The target is a CRM domain-containing protein from Leptotrichiaceae.

Target sequence: MNSKERNFLRKRAHGLEPVVRVGKEGLTDMVIESIKSYIEKNELMKVKLLQNSLEDVNIELINEIETKAKCFFVGSVGKVMIFFKEKRDKNKLGEITKEFIEFKKKWREINE

Starting nanobody, numbered sequentially along the chain: EVQLVESGGGLVQAGGSLRLSCVASGITISDYKMAWYRQPPGNERDWVATIEDDETYYADSVKGRFTVSRDNAKNTLYLQMNSLEPEDTATYYCWDFFEFIWGQGTLVTVSS

The two are predicted to dock like this:
């Protein structure tokens, strides 16, 4: 995923509210499962670190979420992280996956 | 369908070098974010390095000693490990951001 694709998803996430919050207990099994279940259905989500959690968003935290919840990090703003999961079943594509595929096609046509 | 096969592990003395390979099938690795992880004996998997497009990122513990790269013609991800330390002893895994799967791993043992 290049920077233009990341920016598209970040802009699409702008109006979303955080749906999963990470507190002082960190990435518990319940938190990971919440992320995994939500992103599988909704494709794009925000995860917020509470003030009593890890001090800042960091690459190791990001990598742990990506591997355990099987999703893709898009970007962060302060203590809020944005994750995306593209649907692979062409018969069950969500609205955000369809928009992302169309964005990638337009970008390729303009620059190729 | 996606398969990741790691190789190149073995026994090496401290200060030595080793090059790991991850041959991929069912995926074009140049289109996706790829990563290396490692699992030290008796511990959880730790992130080592990530490559996306031409950008690379490293864990602090390996920065300056390890280099992630790929050969698109061979559909192969590499990890060049230099100045190896006993703390680098682990099973090394590659990880794909398309189907979110692990390879089978390759064992690296660094002796003092």
């Amino acid at each position: 995923m290049n920077s233009k694709e990341r920016n598209f998803l970040r802009k699409r996430a702008h109006g979303l509210e955080p749906v999963v919050r990470v507190g002082k207990e960190g990435l518990t099994d319940m938190v990971i499962e919440s992320i995994k279940s939500y992103i599988e259905k909704n494709e794009l989500m925000k995860v917020k670190l509470l003030q009593n959690s890890l001090e800042d968003v960091n690459i190791e935290l990001i990598n742990e979420i990506e591997t355990k919840a099987k999703c893709f990090f898009v970007g962060s703003v302060g203590k809020v992280m944005i994750f995306f999961k593209e649907k692979r079943d062409k018969n069950k594509l969500g609205e955000i996956t369809k928009e992302f595929i169309e964005f990638k096609k337009k970008w390729r046509e303009i620059n190729e | 369908e996606v398969q990741l096969v790691e190789s190149g592990g073995g026994l090496v003395q401290a200060g030595g070098s080793l090059r790991l390979s991850c041959v991929a099938s069912g995926i074009t690795i140049s289109d996706y974010k790829m990563a290396w992880y490692r699992q030290p004996p008796g511990n959880e998997r730790d992130w080592v390095a990530t490559i996306e497009d031409d950008e690379t990122y490293y864990a602090d513990s390996v920065k300056g000693r390890f280099t992630v790269s790929r050969d698109n013609a061979k559909n192969t991800l590499y990890l060049q490990m230099n100045s190896l330390e006993p703390e680098d002893t682990a099973t090394y895994y590659c990880w794909d951001f398309f189907e979110f799967i692990w390879g089978q791993g390759t064992l690296v043992t660094v002796s003092s």

All structures and binding outcomes here are computed predictions, and none comes from a laboratory measurement.

## Candidate 1: F100Y

With the starting nanobody as the reference, what does F100Y in CDR3 do?

It gives a better predicted binder, which becomes the reference. Both the old phenylalanine and the new tyrosine rest against target loop residues K70, C71 and K85, so the contacts do not explain the gain. One possibility is that a ring with a polar hydroxyl suits a site bordered by lysines.

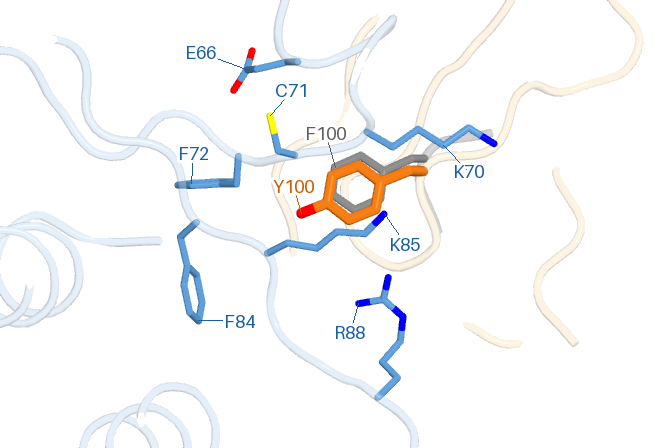
F100Y is shown with the old side chain in gray, the new one in orange and target residues, including K70, C71 and K85, in blue. Throughout, dashed lines are the polar contacts of just the one model drawn; the text follows the consensus of the predictions, so the two can differ.

## Candidate 2: F98V

How does the nanobody fare when F98V swaps a CDR3 ring for a small branched side chain?

It is about as good a predicted binder as before, and the reference stays. F98 lies against target R88 and hydrogen bonds to it through the binder's backbone, whereas valine only grazes it. These contacts seem to contribute little.

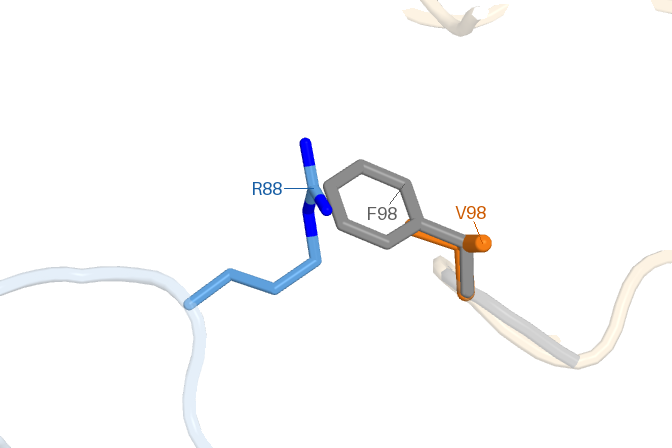
F98V is shown beside target R88.

## Candidate 3: F98K

What if F98K puts a positive charge at that position?

The candidate is a comparable predicted binder, so F98 is retained. Lysine keeps the backbone hydrogen bond to target R88 but gives up the ring's packing. A backbone bond needs no particular side chain, and the flexible lysine may hold its charge away from the arginine.

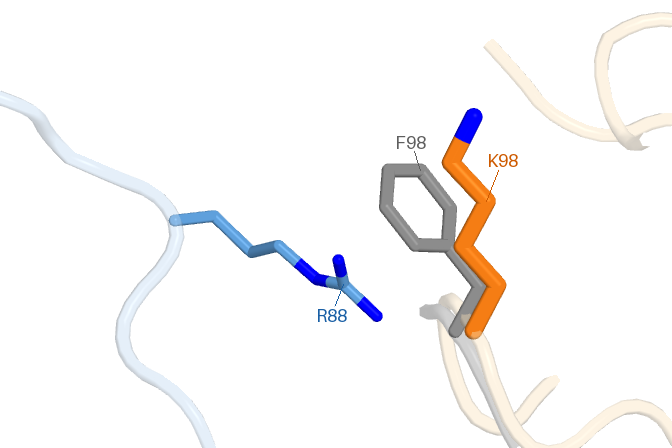
F98K appears next to target R88.

## Candidate 4: Y100W

What comes of enlarging a CDR3 ring with Y100W?

A poorer predicted binder results, and Y100 stays. Tryptophan still meets target K70, C71 and K85 and adds a hydrogen bond to the C71 backbone. Binder D53 and Y57 also gain packing against target N2 and I59, respectively, and binder K33 no longer sits near the like charge of target R6.

However, binder framework residue Y37 trades its packing on target T67 and its bond to the target N63 backbone for a hydrogen bond to T67. The bulkier ring may shift the nanobody into a less favorable fit despite the added contacts.

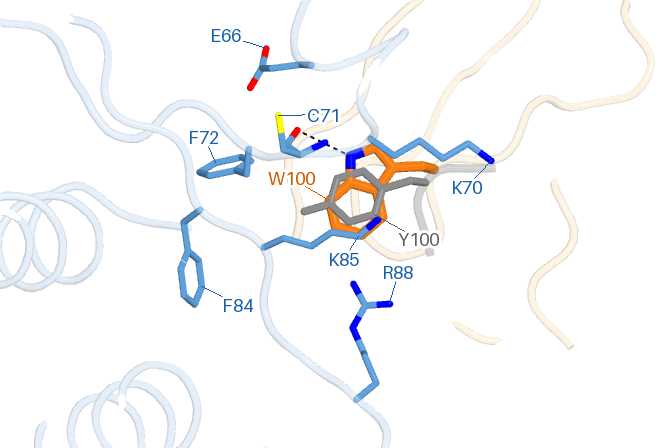
Y100W is drawn among target residues including K70, C71 and K85.

## Candidate 5: Y100K

How does Y100K, exchanging the ring for a flexible charged chain, compare?

It is a far poorer predicted binder and is dropped. Tyrosine nestles against target K70, C71 and K85, but the lysine candidate cannot be placed reliably on the target. Losing the ring while bringing positive charge toward the target's lysines is a plausible cause.

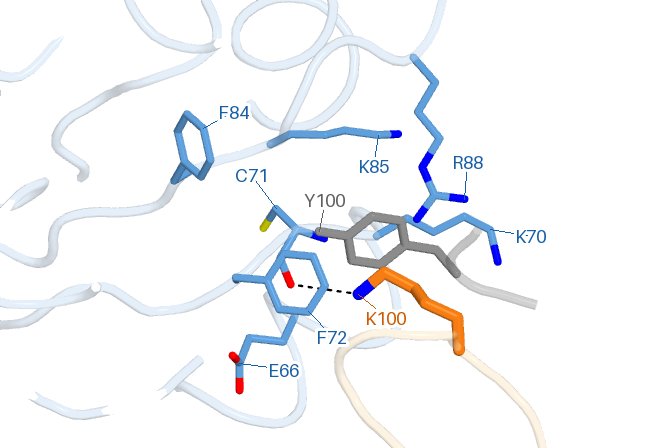
Y100K is shown near target K70, C71 and K85.

## Candidate 6: D53N

In CDR2, what follows when D53N replaces an acid with its neutral amide?

The nanobody becomes a better predicted binder, making F100Y+D53N the reference. Aspartate only brushes target M1 and N2, while asparagine hydrogen bonds to the M1 backbone. Binder F97 also gains a backbone hydrogen bond to target R88. Unlike a charged aspartate, an amide can donate hydrogen bonds, which may suit this end of the target chain.

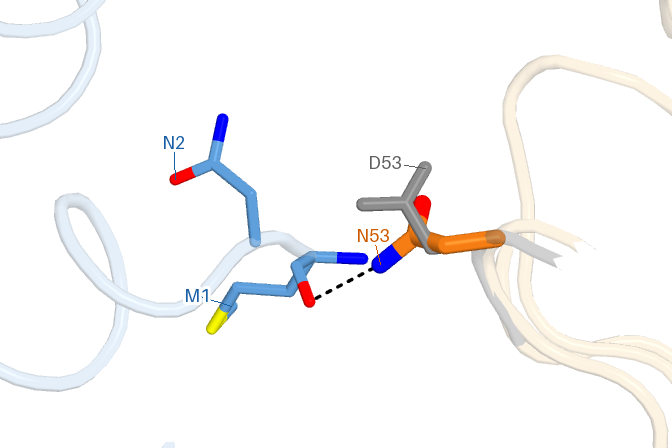
D53N is shown with target M1 and N2.

## Candidate 7: F97Y

What is the effect of adding a hydroxyl in CDR3 through F97Y?

This candidate is a better predicted binder, and the reference is now F100Y+D53N+F97Y. The ring stays against target E66, in a helix, and F72, in a strand. Tyrosine adds a hydrogen bond to E66, although its backbone no longer bonds to target R88. The gain probably comes from giving the glutamate a donor while preserving the packing.

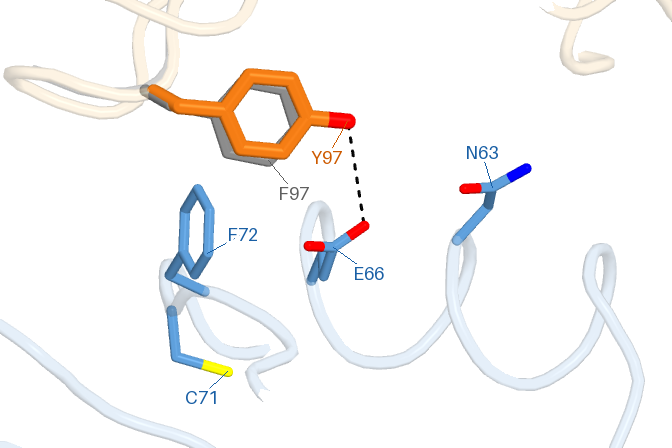
F97Y appears with target N63, E66, C71 and F72.

## Candidate 8: Y100R

Arginine has a flat, charged tip, so how does Y100R fare in CDR3?

It makes a much poorer predicted binder, leaving the reference unchanged. Tyrosine's fit against target K70, C71 and K85 gives way to an uncertain binding arrangement. The flat tip apparently cannot replace the ring, and the target's lysines may repel it.

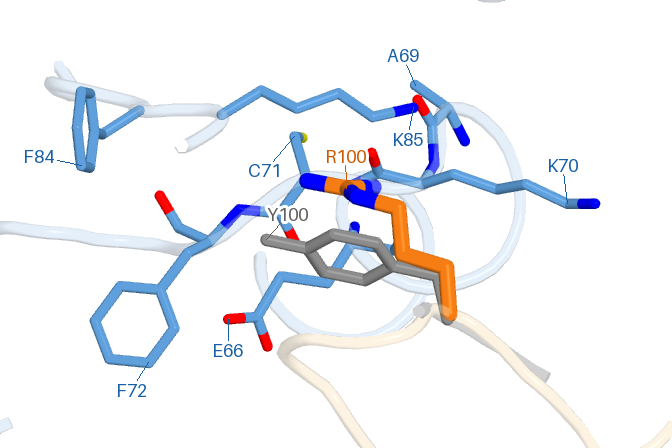
Y100R is overlaid on the reference's pose near target K70, C71 and K85.

## Candidate 9: E52D

What happens when E52D shortens an acidic side chain in CDR2?

The result is a poorer predicted binder, so E52 remains. Aspartate preserves both the hydrogen bond to the target M1 backbone and the salt bridge with target R6. Elsewhere, binder N53 loses its bond to M1, and binder framework residue E44 loses a salt bridge with target K68. Reaching the same partners with a shorter chain may pull other contacts apart.

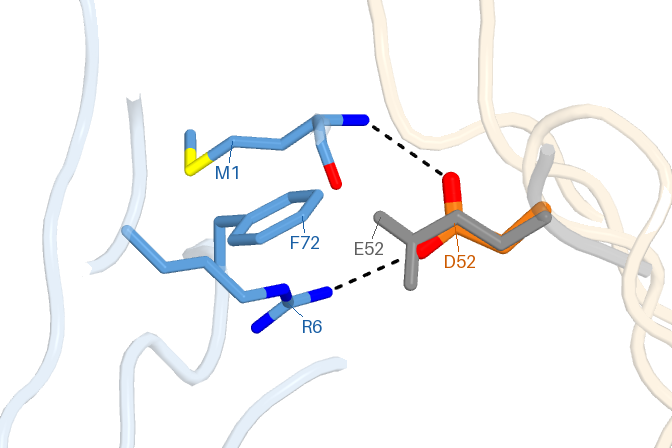
E52D is drawn with target M1, R6 and F72.

## Candidate 10: Y100I

Where does Y100I, with its branched hydrophobic side chain, leave the design?

The design is a far poorer predicted binder, and the change is discarded. No dependable bound structure emerges to replace tyrosine's contacts with target K70, C71 and K85. Since isoleucine is uncharged, repulsion cannot explain every loss at this position, and the flat aromatic shape likely matters.

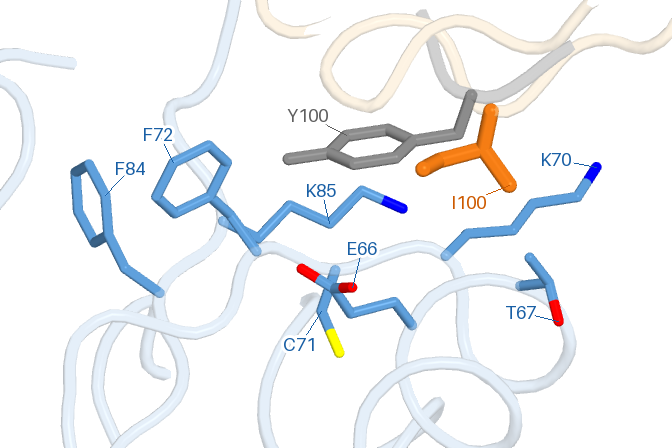
Y100I is superimposed on the reference's pose beside target K70, C71 and K85.

## Candidate 11: N53P

How does the nanobody respond to a proline in CDR2, through N53P?

It is a poorer predicted binder, and N53 is kept. Asparagine hydrogen bonds to the target M1 backbone, while proline makes no lasting contact with the target. Proline has no hydrogen bond donor and restricts the loop's shape, either of which could account for the loss.

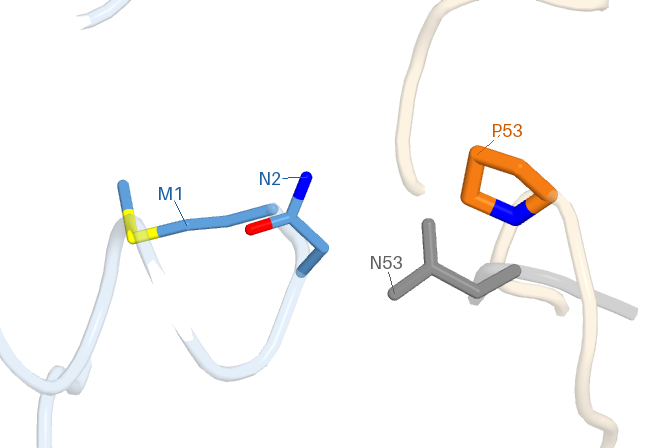
N53P appears beside target M1 and N2.

## Candidate 12: Y100Q

What does a neutral polar side chain do in CDR3, as in Y100Q?

A much poorer predicted binder emerges, so the reference holds. Where tyrosine lies against target K70, C71 and K85, glutamine leaves the nanobody's placement unresolved. The ability to hydrogen bond seems insufficient here without a ring.

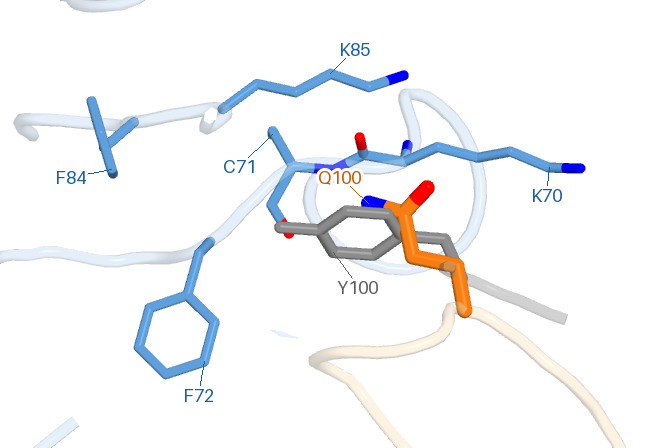
Y100Q is shown with target K70, C71, F72, F84 and K85.

## Candidate 13: E52S

What results from E52S, which makes this CDR2 residue small and neutral?

The candidate is a far poorer predicted binder and is set aside. Serine has no persistent target contact, giving up glutamate's bond to the target M1 backbone and its salt bridge with target R6. Binder K33 is no longer near the like charge of R6, but any relief falls short. The milder loss with aspartate suggests that charge matters most here, with length refining the fit.

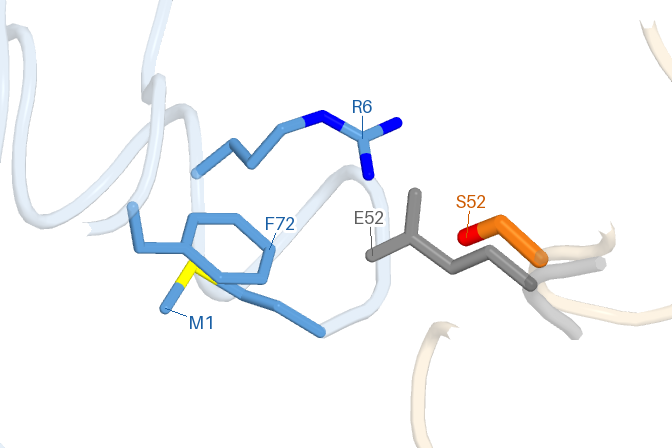
E52S is shown near target M1, R6 and F72.

## Candidate 14: W95Q

How does W95Q, trading a CDR3 tryptophan for a polar amide, turn out?

It yields a much poorer predicted binder, and W95 stays. Tryptophan presses against T67 in a target helix, while the glutamine candidate has no trustworthy bound arrangement. The broad ring may supply needed packing, help shape CDR3, or both.

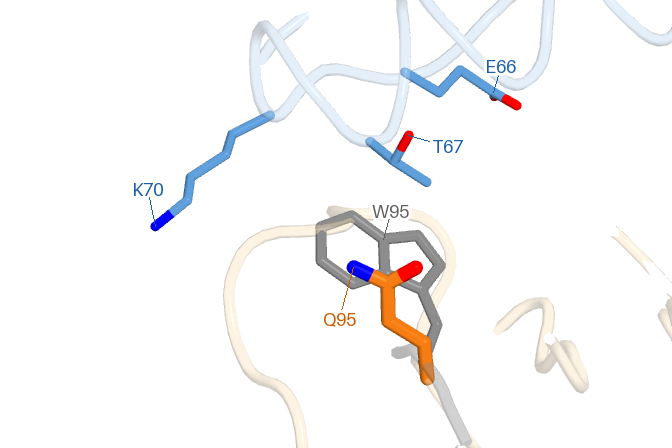
W95Q is laid over the reference's pose with target E66, T67 and K70.

## Candidate 15: W95L

And if the replacement is hydrophobic, as in W95L?

This too is a far poorer predicted binder and is not kept. Leucine only skims target T67, where tryptophan packs. Binder Y100 gains a hydrogen bond to the target C71 backbone but loses its packing on target K85, and the salt bridge from binder E44 to target K68 disappears. Together with W95Q, this suggests a need for tryptophan's size and shape.

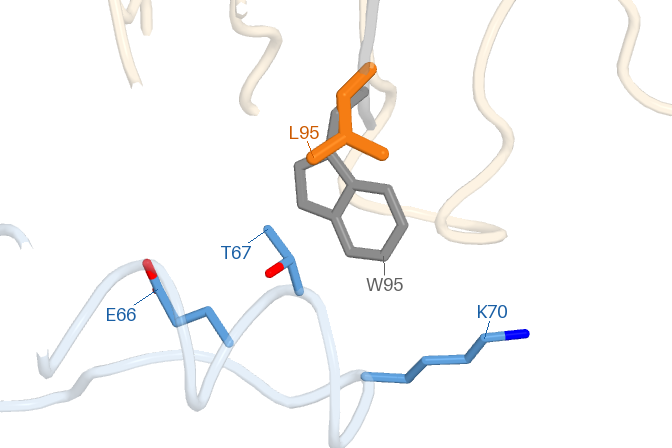
W95L appears with target E66, T67 and K70.

## Candidate 16: Y97N

What does Y97N do by placing a short amide in CDR3?

It leaves the nanobody a much poorer predicted binder, so Y97 is retained. Asparagine still touches target F72 but loses the packing and hydrogen bond with target E66. Binder E44 loses its salt bridge to target K68, and binder Y100 its packing on target K85.

A new bond from Y100 to the target F72 backbone does not compensate, nor does separating binder K33 from target R6. Asparagine is probably too short to do tyrosine's job.

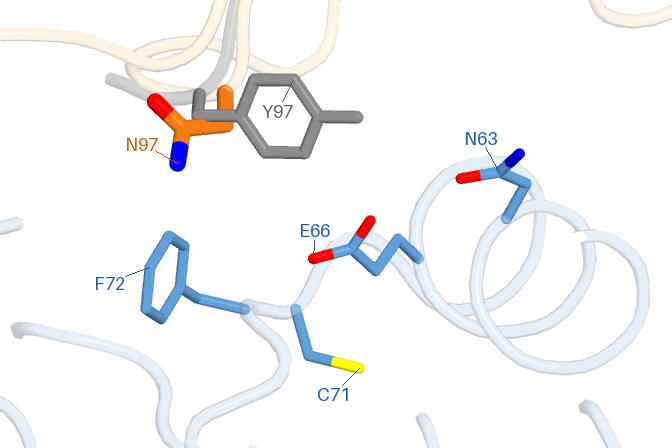
Y97N is drawn beside target N63, E66, C71 and F72.

## Candidate 17: F98Q

How does F98Q, replacing a CDR3 ring with a longer amide, compare?

The candidate is a similar predicted binder, and the reference stands. Glutamine makes only glancing contact with target R88, without phenylalanine's packing or backbone hydrogen bond. Valine, lysine and glutamine all being tolerated suggests that little depends on this side chain.

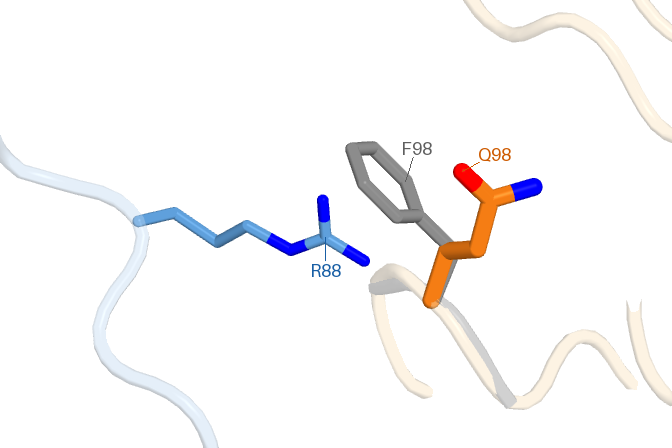
F98Q is drawn next to target R88.

## Candidate 18: Y97K

What follows when Y97K introduces a long, positive side chain into CDR3?

A far poorer predicted binder results, and the change is rejected. Tyrosine bonds to target E66 and lies against both it and target F72. Lysine could in principle pair with E66, yet no reliable complex is predicted. As with asparagine, the missing ring is the likely problem.

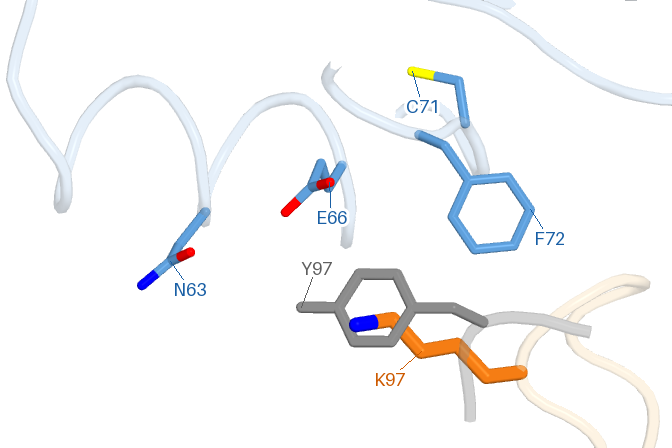
Y97K is shown with target N63, E66, C71 and F72.

## What the predictions favor

The best design is F100Y+D53N+F97Y, a far better predicted binder than the starting nanobody, with a confidently modelled interface.

Final sequence: EVQLVESGGGLVQAGGSLRLSCVASGITISDYKMAWYRQPPGNERDWVATIENDETYYADSVKGRFTVSRDNAKNTLYLQMNSLEPEDTATYYCWDYFEYIWGQGTLVTVSS

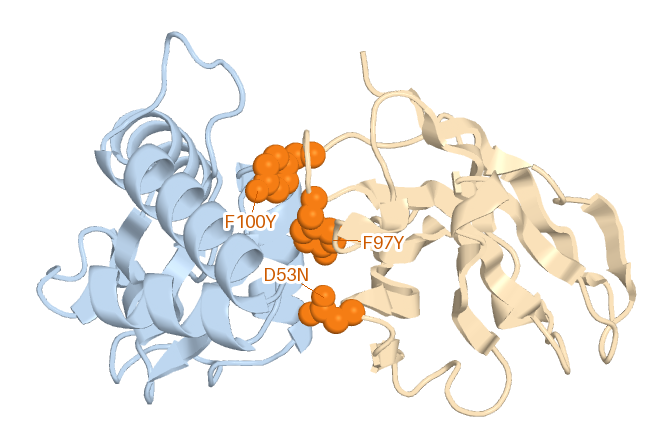
The final complex shows the target in pale blue and the binder in pale orange, with side chains that differ from the start as orange spheres.

The predictions favor an aromatic CDR3: tryptophan at 95 against target T67, tyrosine at 97 against target E66 and F72, and tyrosine at 100 against target K70, C71 and K85. In CDR2, they favor glutamate at 52 to pair with target R6 and asparagine at 53 to bond to the target M1 backbone. Binder position 98 tolerates every replacement tried. Binder K33, Y37, E44, W47 and W102 also contact the target, but their preferences are untested.

The changes to avoid, on these predictions, are above all removing the ring at binder position 95, 97 or 100, or the acid at 52. Enlarging 100 to tryptophan, shortening 52 to aspartate and placing proline at 53 are also disfavored, though less severely.